Interviewer: What is the target, and where does the binder sit?

Designer: It is an archaeal protein with an eL8/eL30/eS12/Gadd45 ribosomal protein domain, from Candidatus Woesearchaeota archaeon. The binder, a nanobody, covers a helix and the neighbouring strands and loop. All structures and binding outcomes here are computed predictions, not measurements.

Interviewer: The target sequence is: MAKKKVSERAMQIRKLLVANKLVVGAERTVKALRNGKLSEIMVSATCADSTIERLDKYAKFSGVNVKKLRMPSDELGVVCKKPFAISVLGVLKGK

The starting nanobody, our initial template, is: DVQLQASGGGSVQAGGSLRLSCVASQNIAGWNVLGWYRQVPGSQRERVALILGKNLFYAGSVEGRFTISRDNAKNSIYLQMNNLKPEDSAVYYCRAYDGRAYWGQGTQVTVSS

Predicted structure:
Amino acid sequence: MAKKKVSERAMQIRKLLVANKLVVGAERTVKALRNGKLSEIMVSATCADSTIERLDKYAKFSGVNVKKLRMPSDELGVVCKKPFAISVLGVLKGK
Amino acid sequence: DVQLQASGGGSVQAGGSLRLSCVASQNIAGWNVLGWYRQVPGSQRERVALILGKNLFYAGSVEGRFTISRDNAKNSIYLQMNNLKPEDSAVYYCRAYDGRAYWGQGTQVTVSS
Repeated sequence: MAKKKVSERAMQIRKLLVANKLVVGAERTVKALRNGKLSEIMVSATCADSTIERLDKYAKFSGVNVKKLRMPSDELGVVCKKPFAISVLGVLKGK
Repeated sequence: DVQLQASGGGSVQAGGSLRLSCVASQNIAGWNVLGWYRQVPGSQRERVALILGKNLFYAGSVEGRFTISRDNAKNSIYLQMNNLKPEDSAVYYCRAYDGRAYWGQGTQVTVSS
């Protein structure tokens, strides 16, 4: 599949990480979503059904975009430089 | 209670196509989470395709060959399966979620070499 597209998304994620604009993990993302702090949510290709359903519960009424990532959770963990798999990222509202 | 009725399964030769349908007993136009799953006897049910709002997700094993879609006017969810392989043989279940999960009864797909 298109490595260039995965590379662009990975670079975008790393830029947000350096800028402290990312919330890492499903629980932290749901909390930030409930508190109105997010502009966007990204989910890995392997994100579990229960996690997707929790996100939908809050995101569908908030107007927050939920975007699919093509990479699986273990690859997303590597992109975020974490020692664990990541299934959900939240993007904090900008300044 | 929402009832989901799955159909369209059958026997087909490898390389063939099938279109599965799942009709809901109620209006599902506002529902954001819809999917197709499959199960081979002795294995856990696996997610094959998912609609989450405007986003479509596919298992790696079916990407490029399967297409999930919906027709809100017909309260229906579809799975177009092209270039079928013997490995795709399974019982296929539709699933819809709105506060709780609802499952179809399943439809058998058998792909012979």

Numbering is sequential along each chain, not by an antibody scheme. What does Tyr97Asn do in the nanobody's CDR3?

Designer: Tyr97 rests against target Glu53. The mutant ranks lower and cannot be placed reliably, perhaps because asparagine offers less surface than a ring.

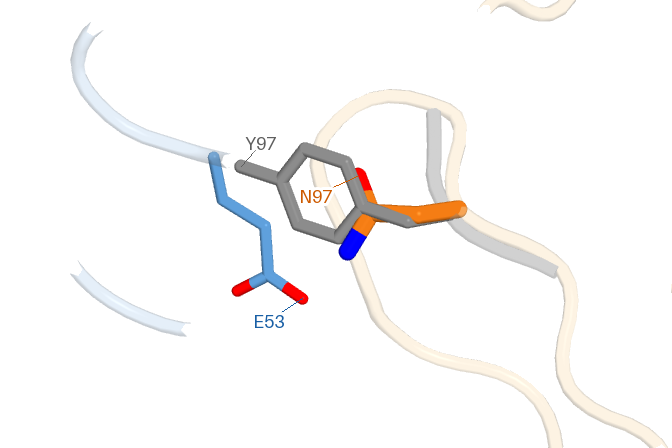
Tyr97Asn overlaid on the template's pose near Glu53, with the old side chain gray, the new one orange and target residues blue. These views use one predicted model apiece and draw its polar contacts as dashes; the text follows the consensus of the predictions, so the two can differ.

Interviewer: And Arg95Trp, in the same loop?

Designer: Arg95 forms a salt bridge with target Glu53. The substitution is predicted to be deleterious. The pose is uncertain, but tryptophan cannot supply that positive charge.

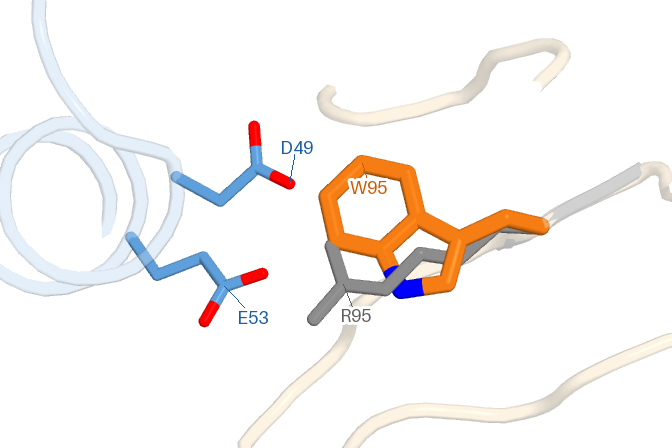
Arg95Trp overlaid on the template's pose, near target Asp49 and Glu53.

Interviewer: What about Phe57Asp in CDR2?

Designer: Phe57 lies against target Val43 and Lys68. This mutant is predicted to bind more weakly, with no dependable pose. A small, charged group probably covers that nonpolar surface poorly.

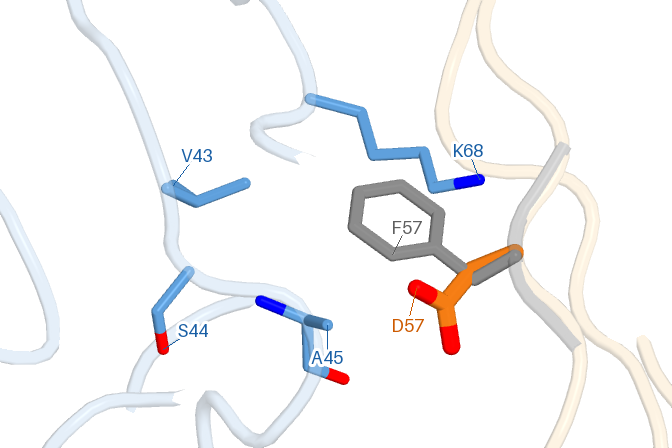
Phe57Asp overlaid on the template's pose, near target Val43, Ser44, Ala45 and Lys68.

Interviewer: How does Val33Ile fare in CDR1?

Designer: Val33 touches target Asp56. The mutant is predicted to bind far more tightly and becomes the template. Isoleucine also reaches Ile52 and Glu53, so its extra carbon likely fills space along the target helix.

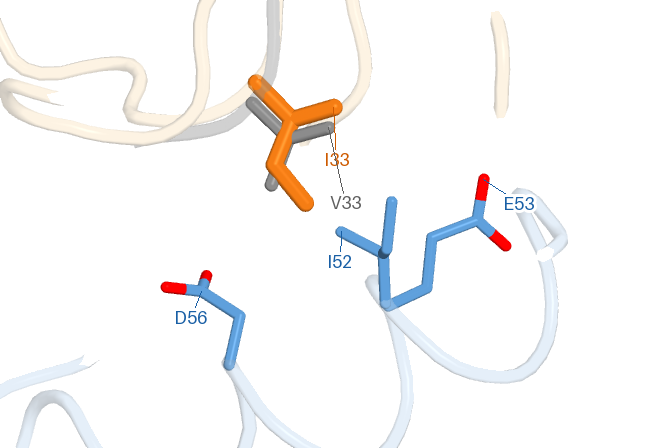
Val33Ile beside target Ile52, Glu53 and Asp56.

Interviewer: What happens with Asn55Asp in CDR2?

Designer: Asn55 hydrogen-bonds to the backbone of target Val66 and Lys68 and leans on Lys67 and Lys68. The substitution is predicted to be very harmful, and the pose becomes unreliable. Despite the nearby lysines, aspartate may fail because it lacks the amide's hydrogen-bond donor.

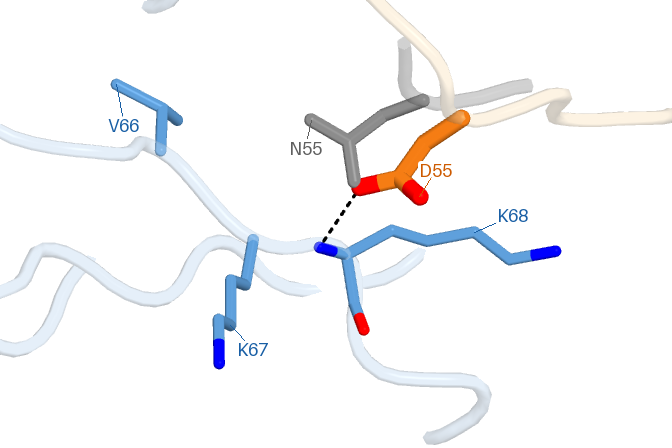
Asn55Asp beside target Val66, Lys67 and Lys68.

Interviewer: And Asn55Phe?

Designer: It replaces the same backbone-bonding amide and ranks far lower. No trustworthy pose emerges, but a phenyl ring cannot make those hydrogen bonds.

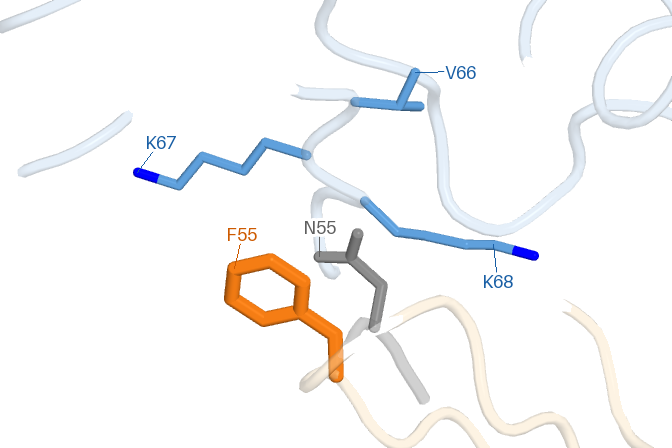
Asn55Phe beside target Val66, Lys67 and Lys68.

Interviewer: What about Asn55Tyr?

Designer: Exchanging that amide for tyrosine is predicted to be strongly deleterious. The ring touches target Val66, Lys67 and Lys68 without the hydrogen bonds, and binder Leu52 loses contact with target Asp56. Bulk seems a poor replacement for backbone pairing.

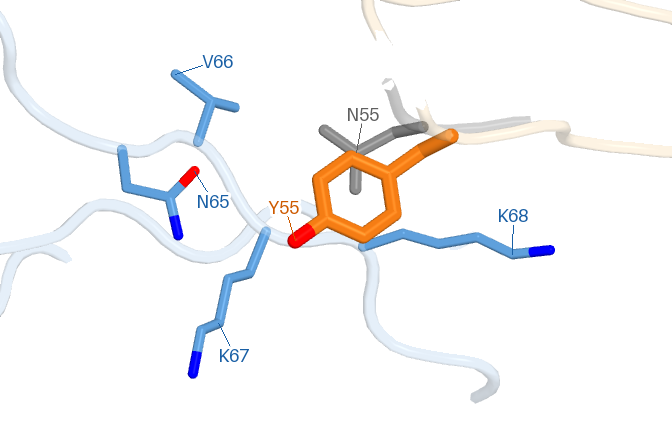
Asn55Tyr beside target Asn65, Val66, Lys67 and Lys68.

Interviewer: What does Asp98Glu do in CDR3?

Designer: In this template, Asp98 only grazes target Lys60. The substitution is predicted to be beneficial and is carried forward. Glutamate forms a salt bridge with Lys60, presumably thanks to its longer reach.

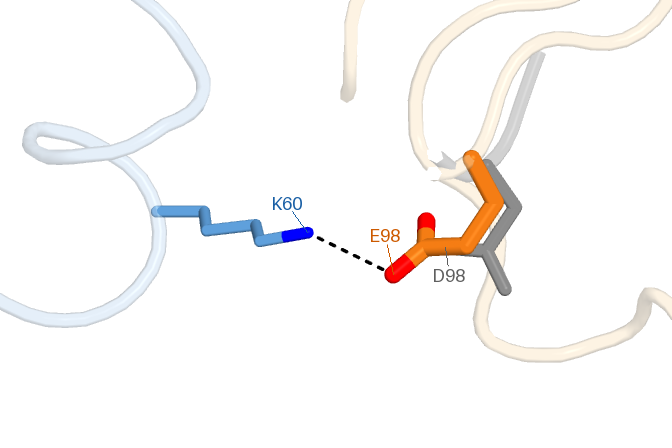
Asp98Glu beside target Lys60.

Interviewer: And Leu50Arg in CDR2?

Designer: Leu50 sits against target Ile52. The mutant is predicted to bind much more weakly. Arginine keeps that contact and adds a salt bridge to Asp49 and a hydrogen bond to the Cys47 backbone, while binder Leu52 loses target Asp56. Binder Arg47 already engages Asp49 and Cys47, so another arginine may crowd the spot.

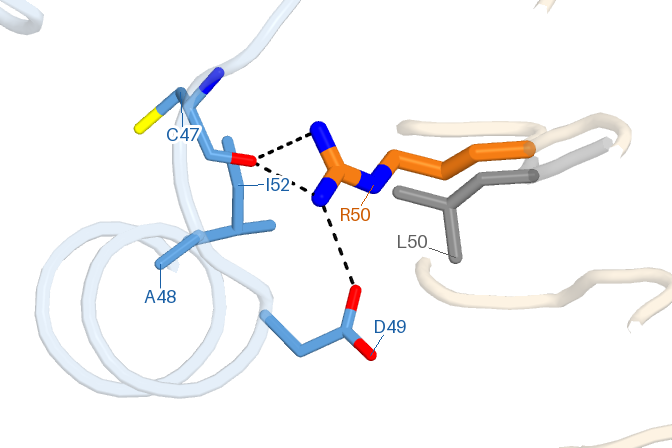
Leu50Arg beside target Cys47, Ala48, Asp49 and Ile52.

Interviewer: How does Tyr97Asn fare on the current template?

Designer: Tyr97 still rests on target Glu53, and this time the mutant ranks far lower. Its placement is again uncertain. The gains elsewhere apparently do not make the ring dispensable.

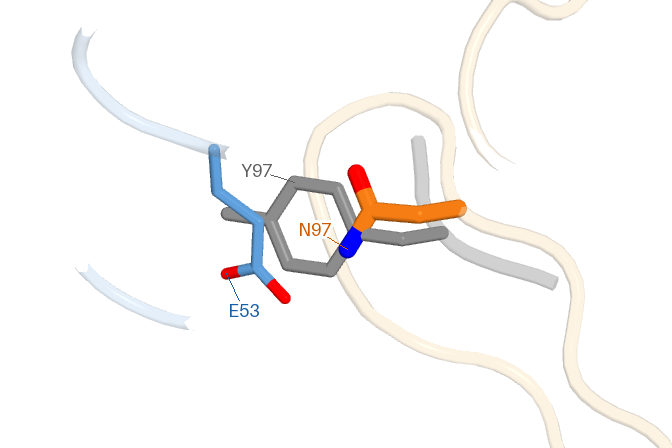
Tyr97Asn beside target Glu53.

Interviewer: What about Leu52Phe in CDR2?

Designer: Binder Leu52 contacts target Ile52 and Asp56. The substitution is predicted to be helpful and joins the template. Phenylalanine keeps both and reaches Val66, while binder Phe57 now meets target Ile52. Fuller nonpolar packing probably outweighs a new drawback, binder Glu98 lying near the like-charged target Asp56.

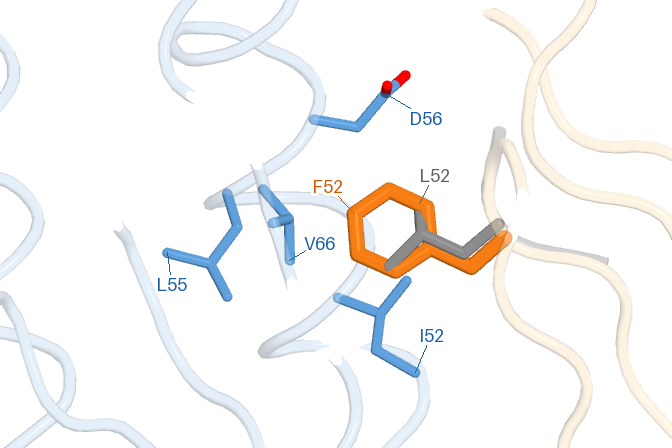
Leu52Phe beside target Ile52, Leu55, Asp56 and Val66.

Interviewer: And Asn55Ser?

Designer: Asn55 still bonds to the backbone of target Val66 and Lys68. The mutant is predicted to bind more weakly. Serine only brushes that strand, and binder Phe57 loses target Ile52. Though polar, serine is probably too short to stand in for the amide.

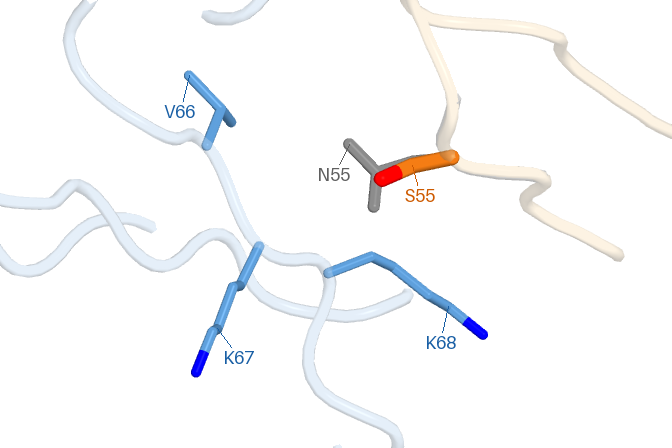
Asn55Ser beside target Val66, Lys67 and Lys68.

Interviewer: What does Ile33Lys do?

Designer: Ile33 nestles against target Ile52, Glu53 and Asp56. Lysine is predicted to be very harmful, leaving the pose in doubt. Even with acidic neighbours, this spot seems to want compact nonpolar bulk rather than a charge.

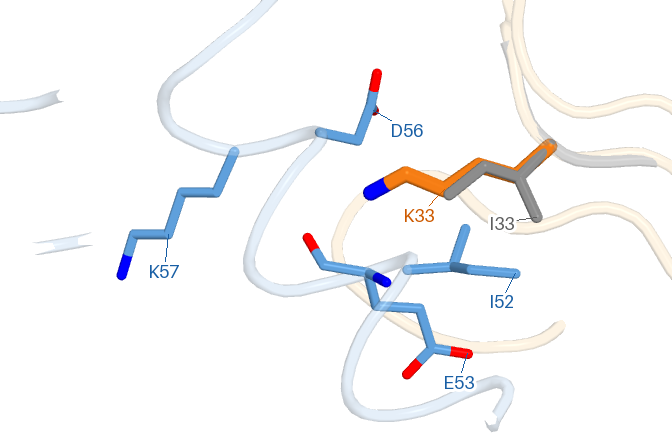
Ile33Lys overlaid on the template's pose, near target Ile52, Glu53, Asp56 and Lys57.

Interviewer: And Ile33Thr?

Designer: It replaces the same helix-facing isoleucine and ranks lower. Threonine hydrogen-bonds to target Asp56, but binder Asn32 loses its bond and contact there. Binder Leu50 and Phe52 gain contacts with target Ile52 and Leu55, respectively, which apparently cannot make up for the lost packing.

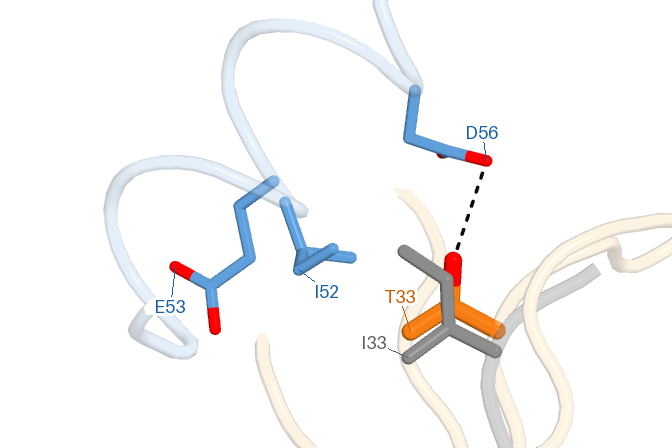
Ile33Thr beside target Ile52, Glu53 and Asp56.

Interviewer: What about Leu56Val in CDR2?

Designer: Leu56 hydrogen-bonds to target Lys68 through its own backbone. The substitution is predicted to be neutral, so the template stays. Valine keeps the bond, which needs no particular side chain.

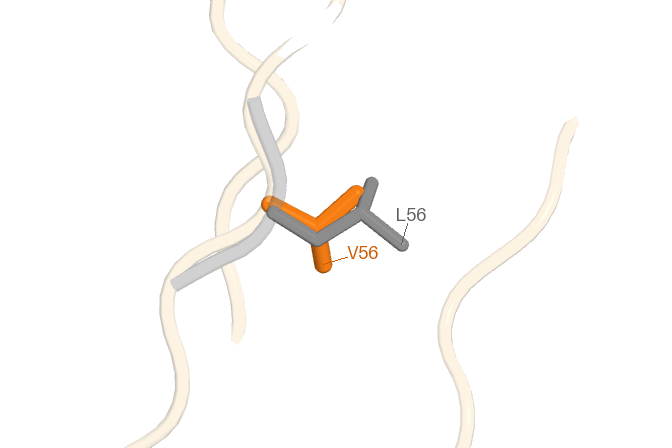
Leu56Val, with no target residue close enough to be drawn.

Interviewer: How does Tyr97His fare?

Designer: Tyr97 lies against target Glu53. Histidine is predicted to be harmless, though no gain, and is not adopted. It keeps that contact, which, alongside the asparagine results, suggests that a flat ring is what matters.

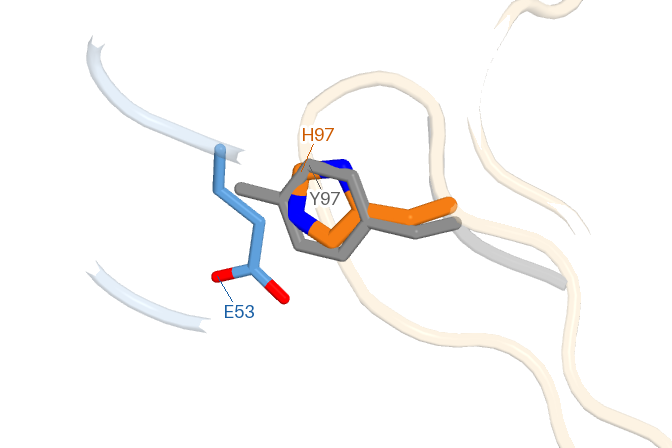
Tyr97His beside target Glu53.

Interviewer: And Leu56Tyr?

Designer: Leu56 contributes its backbone bond to target Lys68. The mutant ranks about the same, leaving the template unchanged. The bond persists, and the side chain probably points away from the target.

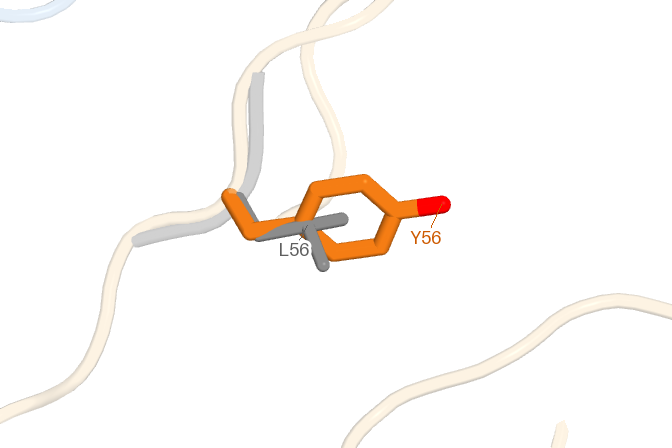
Leu56Tyr, with no target residue near enough to be drawn.

Interviewer: Which design is best overall?

Designer: The one carrying Val33Ile, Asp98Glu and Leu52Phe. It ranks far higher than the start, and its predicted interface is confident. Its sequence is: DVQLQASGGGSVQAGGSLRLSCVASQNIAGWNILGWYRQVPGSQRERVALIFGKNLFYAGSVEGRFTISRDNAKNSIYLQMNNLKPEDSAVYYCRAYEGRAYWGQGTQVTVSS

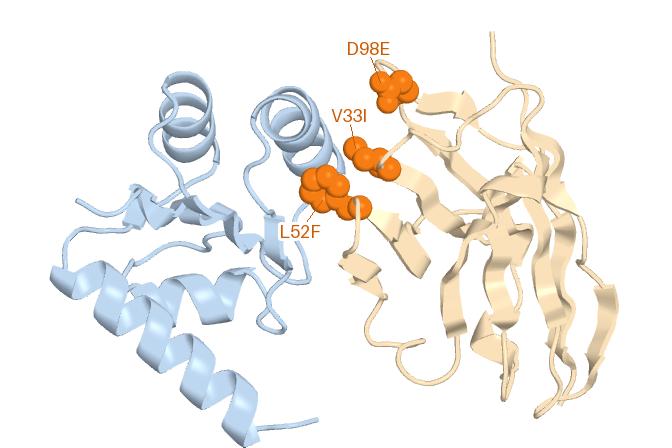
The final complex, with the target pale blue, the binder pale orange and side chains that differ from the start as orange spheres.

Interviewer: So what does this target want from a binder?

Designer: The predictions favor nonpolar packing around target Ile52, from isoleucine at binder position 33 and phenylalanines at 52 and 57. They favor asparagine at 55 to pair with the backbone of target Val66 and Lys68. Along the helix, they favor arginine at 95 and a ring at 97 for target Glu53, and glutamate at 98 to reach target Lys60. Binder Asn32 holds target Asp56, and framework Tyr37 and Arg47 hold target Asp49, though those positions go untested. Position 56 tolerates both smaller and larger side chains.

The predictions argue against charges at packing positions 33, 50 and 57, a small polar residue at 33 or 97, and giving up Arg95 or Asn55. An added salt bridge or hydrogen bond is not expected to help if it disturbs the fit around it.